# Substitutions in a nanobody against ribosomal protein bL21c

The target was large ribosomal subunit protein bL21c from *Guillardia theta*.

Target sequence: MKYAIIEASGKQFWVEPGRFYDFNSLNVEPGDKIALTRVLLINDNGNITVGKPCLDNVKVEATVLGHLRGQKVTVYKMQPKKKTRKKQGHRTNLTRLLIDNIIN

Starting nanobody, numbered sequentially along the chain: DVQLVESGGGLVQAGGSLRLSCAASGFTVRDSTMYWGRQAPGKGREWVSGITTGRGNKAYASSVKGRFTISRDNAKNTLYLQMNNLKPEDTALYYCAKMNPYYDGSDYWGQGTQVTVSS

Here is the predicted structure of the unmutated complex.
């Protein structure tokens, strides 16, 4: 079993080759090949190596599969006068990455 | 309704070839990222190959690169997987999938077609 723990956008992800995961939106296009370099830990068939904080000689190669959009979430800001409302729309935007390989 | 129907599986000798088809309905294959996965008995699902929306950039798992080719026919709304130089370890249930562009939903899957490679 080979896996890595990576950090992206302040979140940690447990990733394995051949699986896909959804990250905070990245400025990339479907089909792009990218590398994730903030690797905190790798397990290579029971051989665990921990970074301080990152492993400099490890990278995670990934292929962009596409982007995902969440449902629009309406946020109301209530004022002391109940007749005043400010409506704000927010969406969760994600980029799906297929983990191709963990290079160490 | 999204439907994916796989076909073209069967029994083949090692070194042989098969072409899998995935007939899609309820959406346009060009407008979606689509992929093939497989599951061998007693093992987890393995991603095999994908083709992205739009221009159709292709990706392959390292275990099949150079032997398998993904393609689509937009006029027939069909996804294909050409499998050459088959090995016994390629024996699995092969399924076609469509990426769901909304993160709170599951991807869409077909029921799969069995590929068995004898040594």

All structures, and all verdicts on whether binding rose, fell or held, were computed rather than measured.

## Trial 1: T33V and Y102G

In the starting nanobody, the first parent, Thr33 of CDR1 lay against target Leu65 and hydrogen-bonded to its backbone, while Tyr102 of CDR3 grazed target Leu68 and Arg69. Predicted affinity fell sharply, and the variant was dropped. No reliable complex emerged. Valine lacks threonine's hydroxyl, a possible cause, but neither substitution was tested alone.

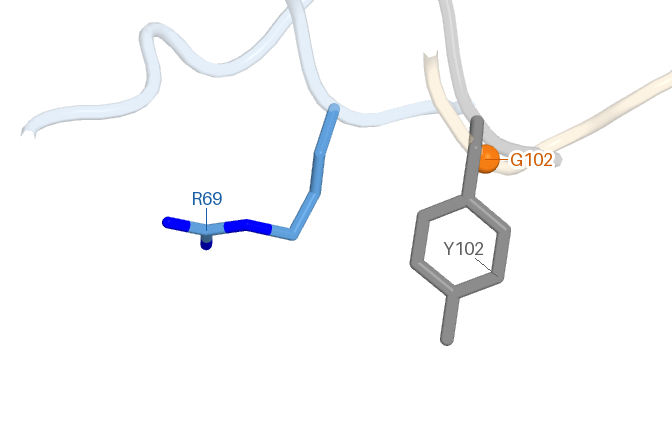
Y102G beside target Arg69, with the old side chain gray, the new one orange and the target blue. In every panel, a dashed line is a polar contact in that particular model; some don't hold up in repeat predictions, and the text doesn't count them.

## Trial 2: Y102R and D107Q

Binder Tyr102 made only glancing contact, whereas Asp107, also in CDR3, formed a salt bridge with target Arg96. The pair was predicted to weaken binding greatly, leaving the binder's position uncertain. Removing an acid and adding a base near target arginines may have been unfavorable.

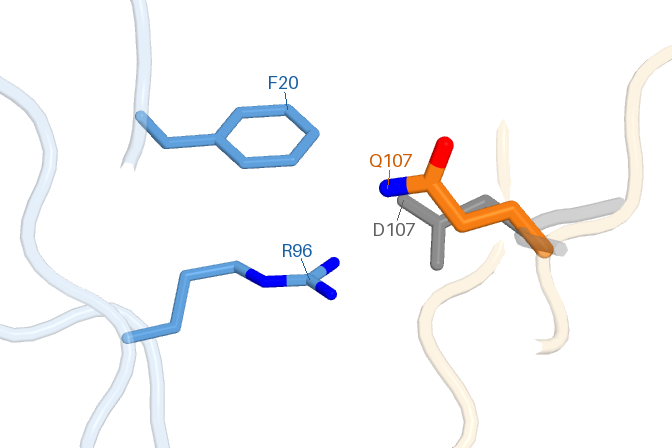
D107Q, superimposed on the parent's pose, with target Phe20 and Arg96.

## Trial 3: T53Y, G54K and Y102G

In CDR2, Thr53 rested on target Pro30 and Gly54 had no lasting contact; binder Tyr102 skimmed target Leu68 and Arg69. Predicted binding was essentially unchanged, and the parent was retained. Binder Tyr53 still met target Pro30, and binder Lys54 and Arg55 formed salt bridges with target Glu29. Binder Tyr103 lost its packing against target Leu94, so gains and losses may have cancelled.

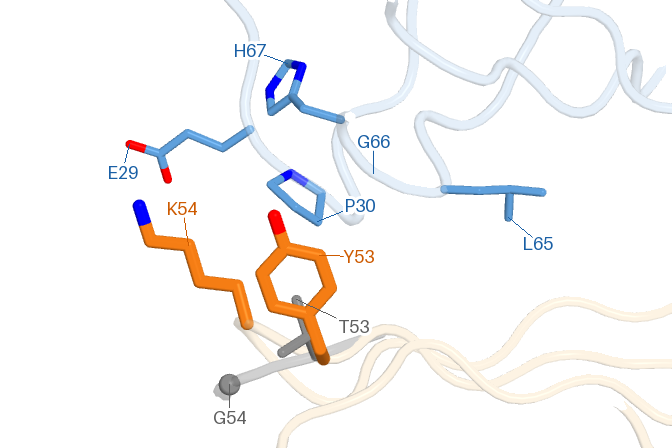
T53Y and G54K near target Glu29, Pro30 and Leu65.

## Trial 4: D107Y

This substitution changed only binder Asp107, the partner of target Arg96. By the model, the variant was far less likely to bind, and it could not be placed reliably. Tyrosine is bulky and neutral, suggesting that the parent depended on aspartate's charge or small size.

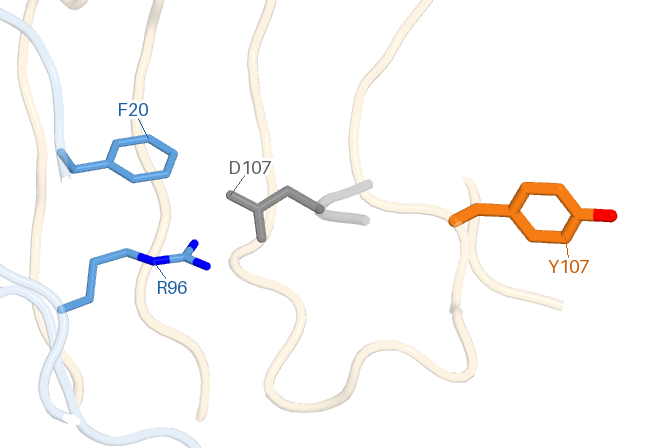
D107Y, overlaid on the parent's pose, beside target Phe20 and Arg96.

## Trial 5: T33V, P101Y and Y103F

Binder Thr33 and Pro101 hydrogen-bonded to the backbones of target Leu65 and Arg69, respectively, and binder Tyr103 lay against target Gly70, Thr92 and Leu94. Predicted binding was reduced. Without a dependable structure, the effects of the lost hydroxyls and the lost proline rigidity could not be separated.

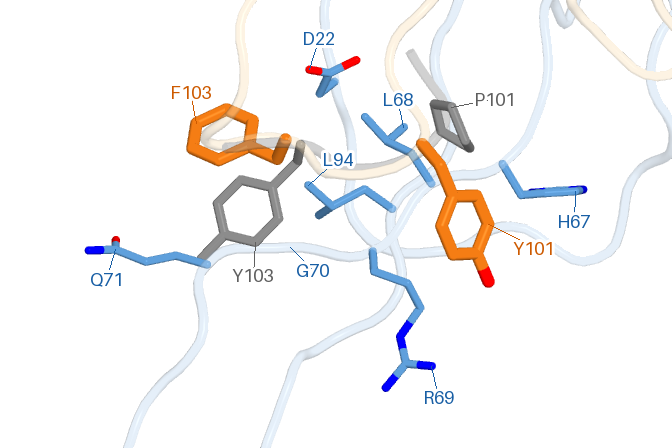
Y103F and P101Y near target Arg69, Gly70 and Leu94.

## Trial 6: R30G, N100Q and Y102G

Binder Arg30 had no persistent partner, while binder Asn100 and Tyr102 brushed target Leu68, the latter also reaching Arg69. The combination was predicted to be very harmful and gave no convincing complex. Two new glycines may have made CDR1 and CDR3 too flexible.

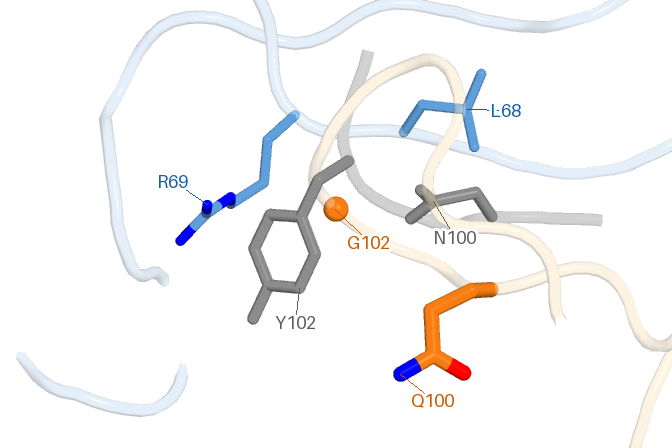
Y102G and N100Q beside target Leu68 and Arg69.

## Trial 7: A59F

Ala59 in CDR2 scarcely reached target Thr63. Predicted affinity rose, and the variant became the parent. Phe59 packed against target Leu65 and Leu98, probably covering a hydrophobic strand surface that alanine was too small to reach. Binder Trp47 gained packing and a hydrogen bond at the backbone of target Gly18. Binder Thr52 also met target Leu65, although binder Met99 lost its packing on target Leu65 and Arg96.

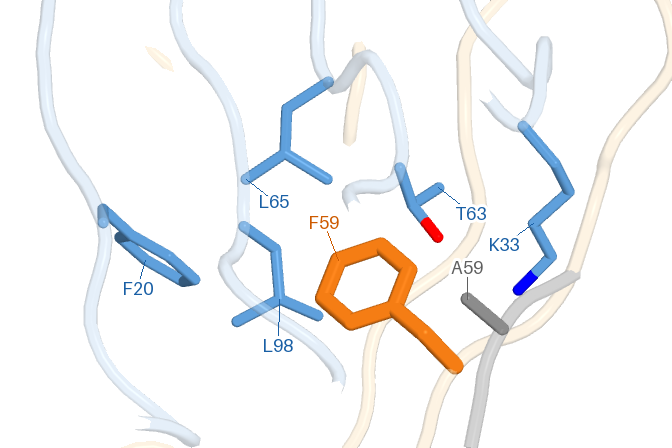
A59F among target Phe20, Thr63, Leu65 and Leu98.

## Trial 8: G54K

Binder Gly54 had no stable contact in the new parent. Lysine was predicted to weaken binding, and it found no steady partner either. Binder Arg55 gained a salt bridge to target Glu29, but binder Trp47 and Thr52 lost packing on target Gly18 and Gly31, respectively, so the cost may have been indirect.

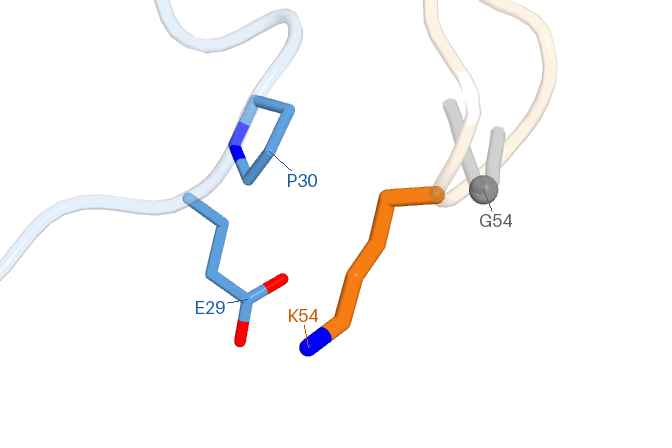
G54K near target Glu29 and Pro30.

## Trial 9: T53N

Binder Thr53 sat against target Pro30. With asparagine, predicted affinity fell steeply, and no trustworthy arrangement was found. A polar amide probably suited the nonpolar proline ring less well than threonine, which carries a methyl group.

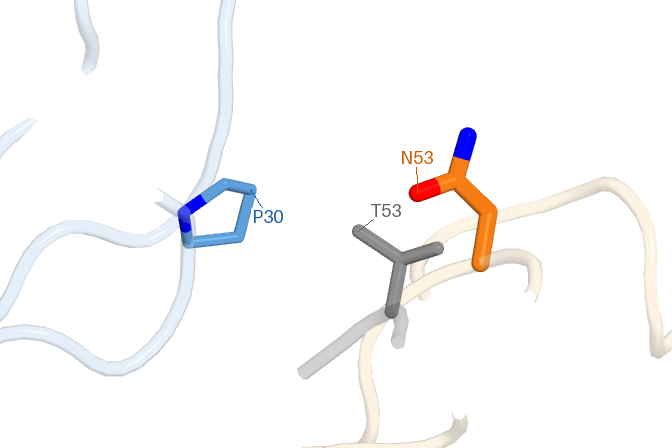
T53N beside target Pro30.

## Trial 10: T53Y and R55K

Binder Thr53 touched target Pro30, and binder Arg55 formed a salt bridge with target Asp32. Predicted binding was greatly reduced, with no well-defined complex to explain why. Lysine preserves charge but has less reach and hydrogen-bonding capacity than arginine, which may have mattered in this version of the loop.

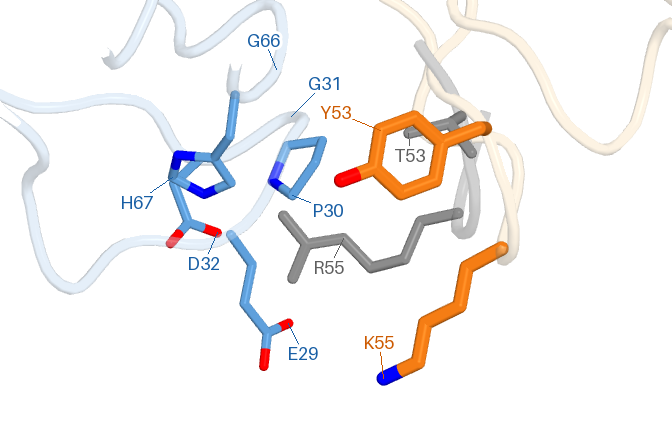
T53Y and R55K near target Pro30, Gly31 and Asp32.

## Trial 11: Y102F and Y103E

Binder Tyr102 now lay against target Arg69 and Arg91. Binder Tyr103 contacted target Asp22, Gly70 and Leu94 and shared a backbone hydrogen bond with target Arg69. The substitutions were predicted to be harmful. Phe102 kept both contacts, and Glu103 kept the backbone bond and added a hydrogen bond to the backbone of target Gln71. However, its carboxylate lay close to target Asp22, and repulsion plausibly outweighed the gains.

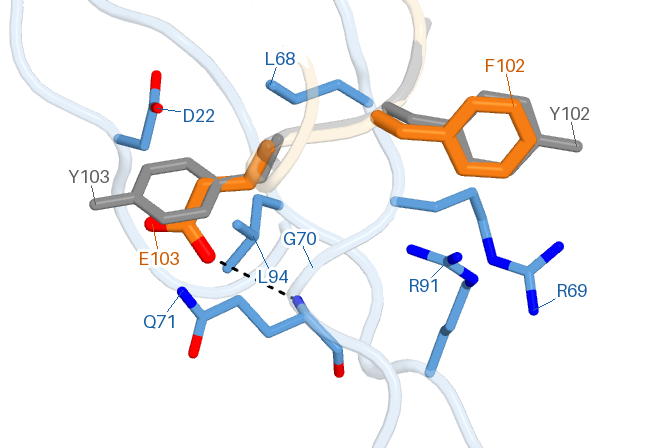
Y103E and Y102F with target Asp22, Arg69, Gln71 and Arg91.

## Trial 12: T53Y and N57T

Binder Thr53 contacted target Pro30, while binder Asn57 lay against target Gly31 and hydrogen-bonded to its backbone. Predicted binding improved, and both substitutions were carried forward. Tyr53 and Thr57 preserved those interactions, and binder Arg55 gained packing on target Gly31. CDR2 may have fitted this stretch more closely, though neither substitution could be credited alone.

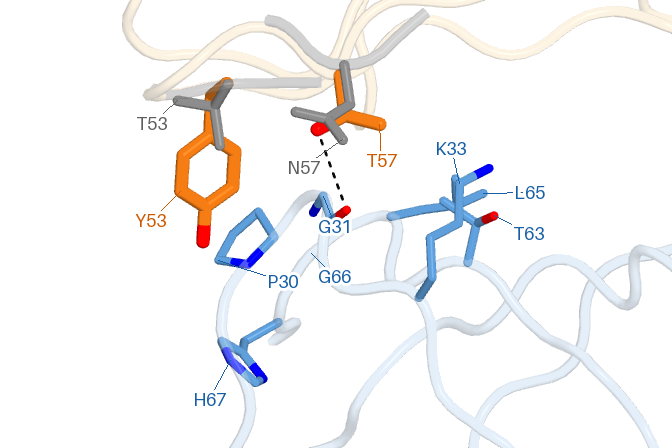
N57T and T53Y near target Pro30, Gly31 and Leu65.

## Trial 13: G54Y

Binder Gly54 still lacked a regular partner. The model rated the tyrosine variant less likely to bind. The ring packed against target Glu29 and Pro30, but losses elsewhere included binder Arg55's packing on target Gly31 and binder Asp104's salt bridge with target Arg91. Accommodating the ring may have shifted the binder.

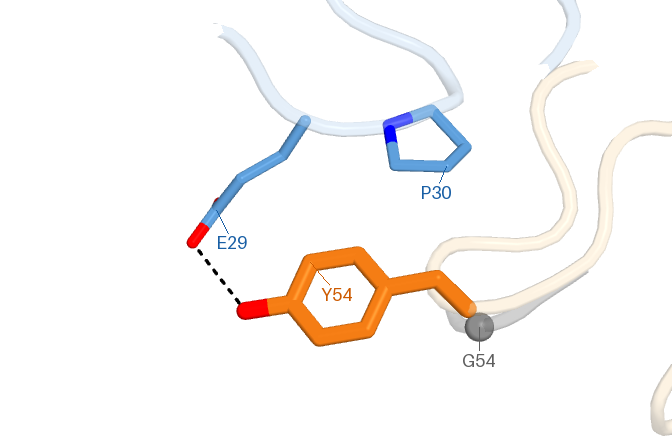
G54Y beside target Glu29 and Pro30.

## Trial 14: Y53L, G54K and R55K

In CDR2, Tyr53 rested on target Pro30, Gly54 was unengaged, and Arg55 bonded to the backbone of target Gly31 and paired with target Asp32. Together the substitutions were predicted to strengthen binding, giving a new parent. Leu53 kept the proline contact, Lys54 had no steady partner, and Lys55 kept the salt bridge without the hydrogen bond. These contacts did not explain the gain. Both lysines had appeared in poorer variants, so their effects probably depended on neighboring residues.

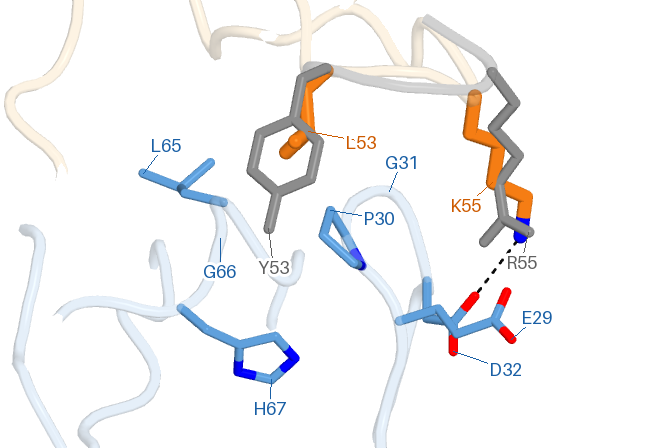
R55K and Y53L with target Pro30, Gly31 and Asp32.

## Trial 15: T57Y and P101Y

Binder Thr57 and Pro101 hydrogen-bonded to the backbones of target Gly31 and Arg69, respectively. A large fall in predicted affinity followed their replacement. Tyr101 kept its bond, whereas Tyr57 lost its own while reaching target Lys33 and Thr63. Binder Phe59 and Met99 lost contact with target Phe20 and Leu68, respectively, suggesting that the added bulk disturbed hydrophobic packing.

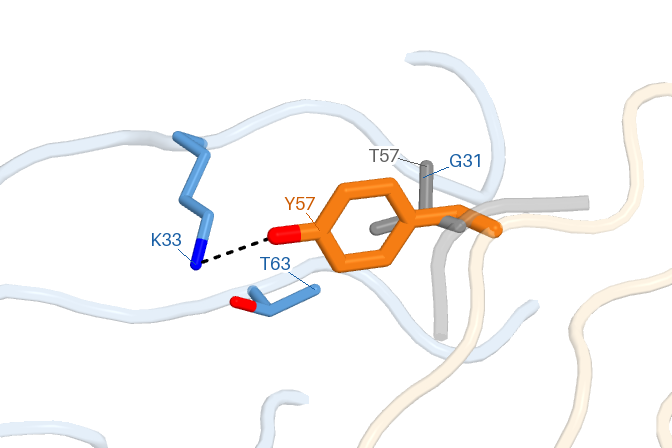
T57Y near target Gly31, Lys33 and Thr63.

## Trial 16: T33V and D104G

Binder Thr33 bonded to the backbone of target Leu65, and binder Asp104 paired with target Arg91. Predicted binding was much reduced, and no credible complex remained. Losing either the hydroxyl or the carboxylate could have been responsible.

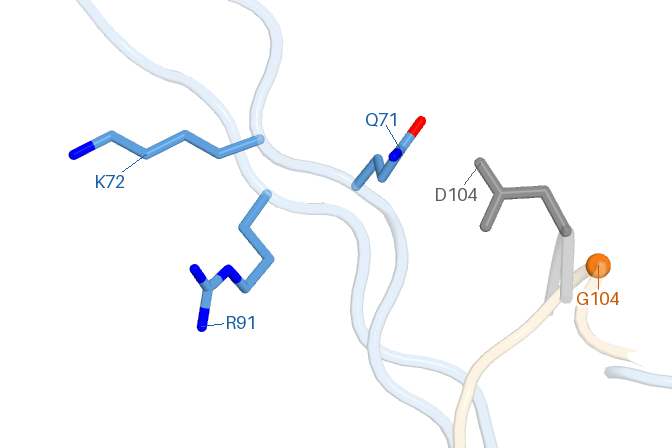
D104G near target Gln71, Lys72 and Arg91.

## Trial 17: T52L

Binder Thr52 nestled against target Gly31 and Leu65. Leucine was predicted to be severely harmful, leaving the binding geometry unresolved. The longer side chain probably did not fit, although losing the hydroxyl may also have mattered.

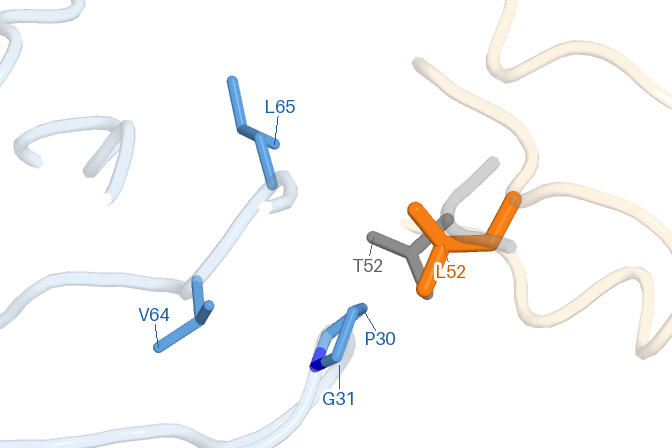
T52L among target Pro30, Gly31, Val64 and Leu65.

## What the predictions favored

The best design came from trial 14 and was, by the model, far more likely to bind than the start. It carried T53L, G54K, R55K, N57T and A59F.

Final sequence: DVQLVESGGGLVQAGGSLRLSCAASGFTVRDSTMYWGRQAPGKGREWVSGITLKKGTKFYASSVKGRFTISRDNAKNTLYLQMNNLKPEDTALYYCAKMNPYYDGSDYWGQGTQVTVSS

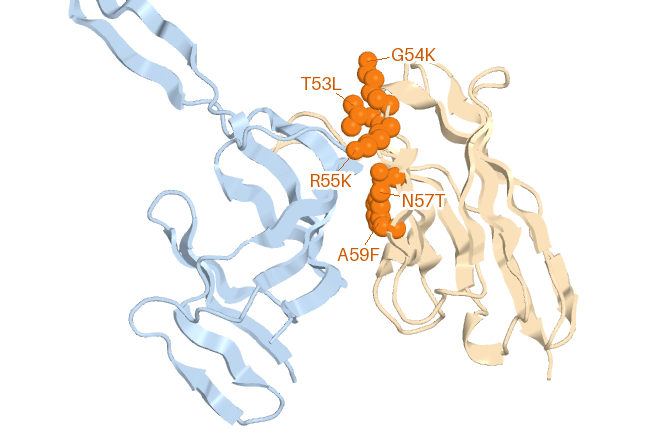
The final complex, with the target pale blue, the binder pale orange and side chains that differ from the start as orange spheres.

The predictions favored hydrophobic cover for target Phe20, Leu65 and Leu98, supplied by binder Phe59 together with Trp47 and Met99. Along target Pro30 to Asp32, they favored a CDR2 with compact threonines at 52 and 57, nonpolar surface at 53 and a positive charge at 55. In CDR3, the best design retained backbone bonds from Pro101 and Tyr103 to target Arg69, aromatic packing at 102 and 103, and Asp104 opposite target Arg91.

Binder Thr33 seemed worth preserving for its bond to the backbone of target Leu65, although it was never changed alone. Binder Asp107 mattered in the starting design, though its salt bridge was not among the final contacts. The predictions argued against leucine at binder position 52, asparagine at 53 and tyrosine at 54 or 107, and, less certainly, against a large ring at 57 or an acid at 103 beside target Asp22.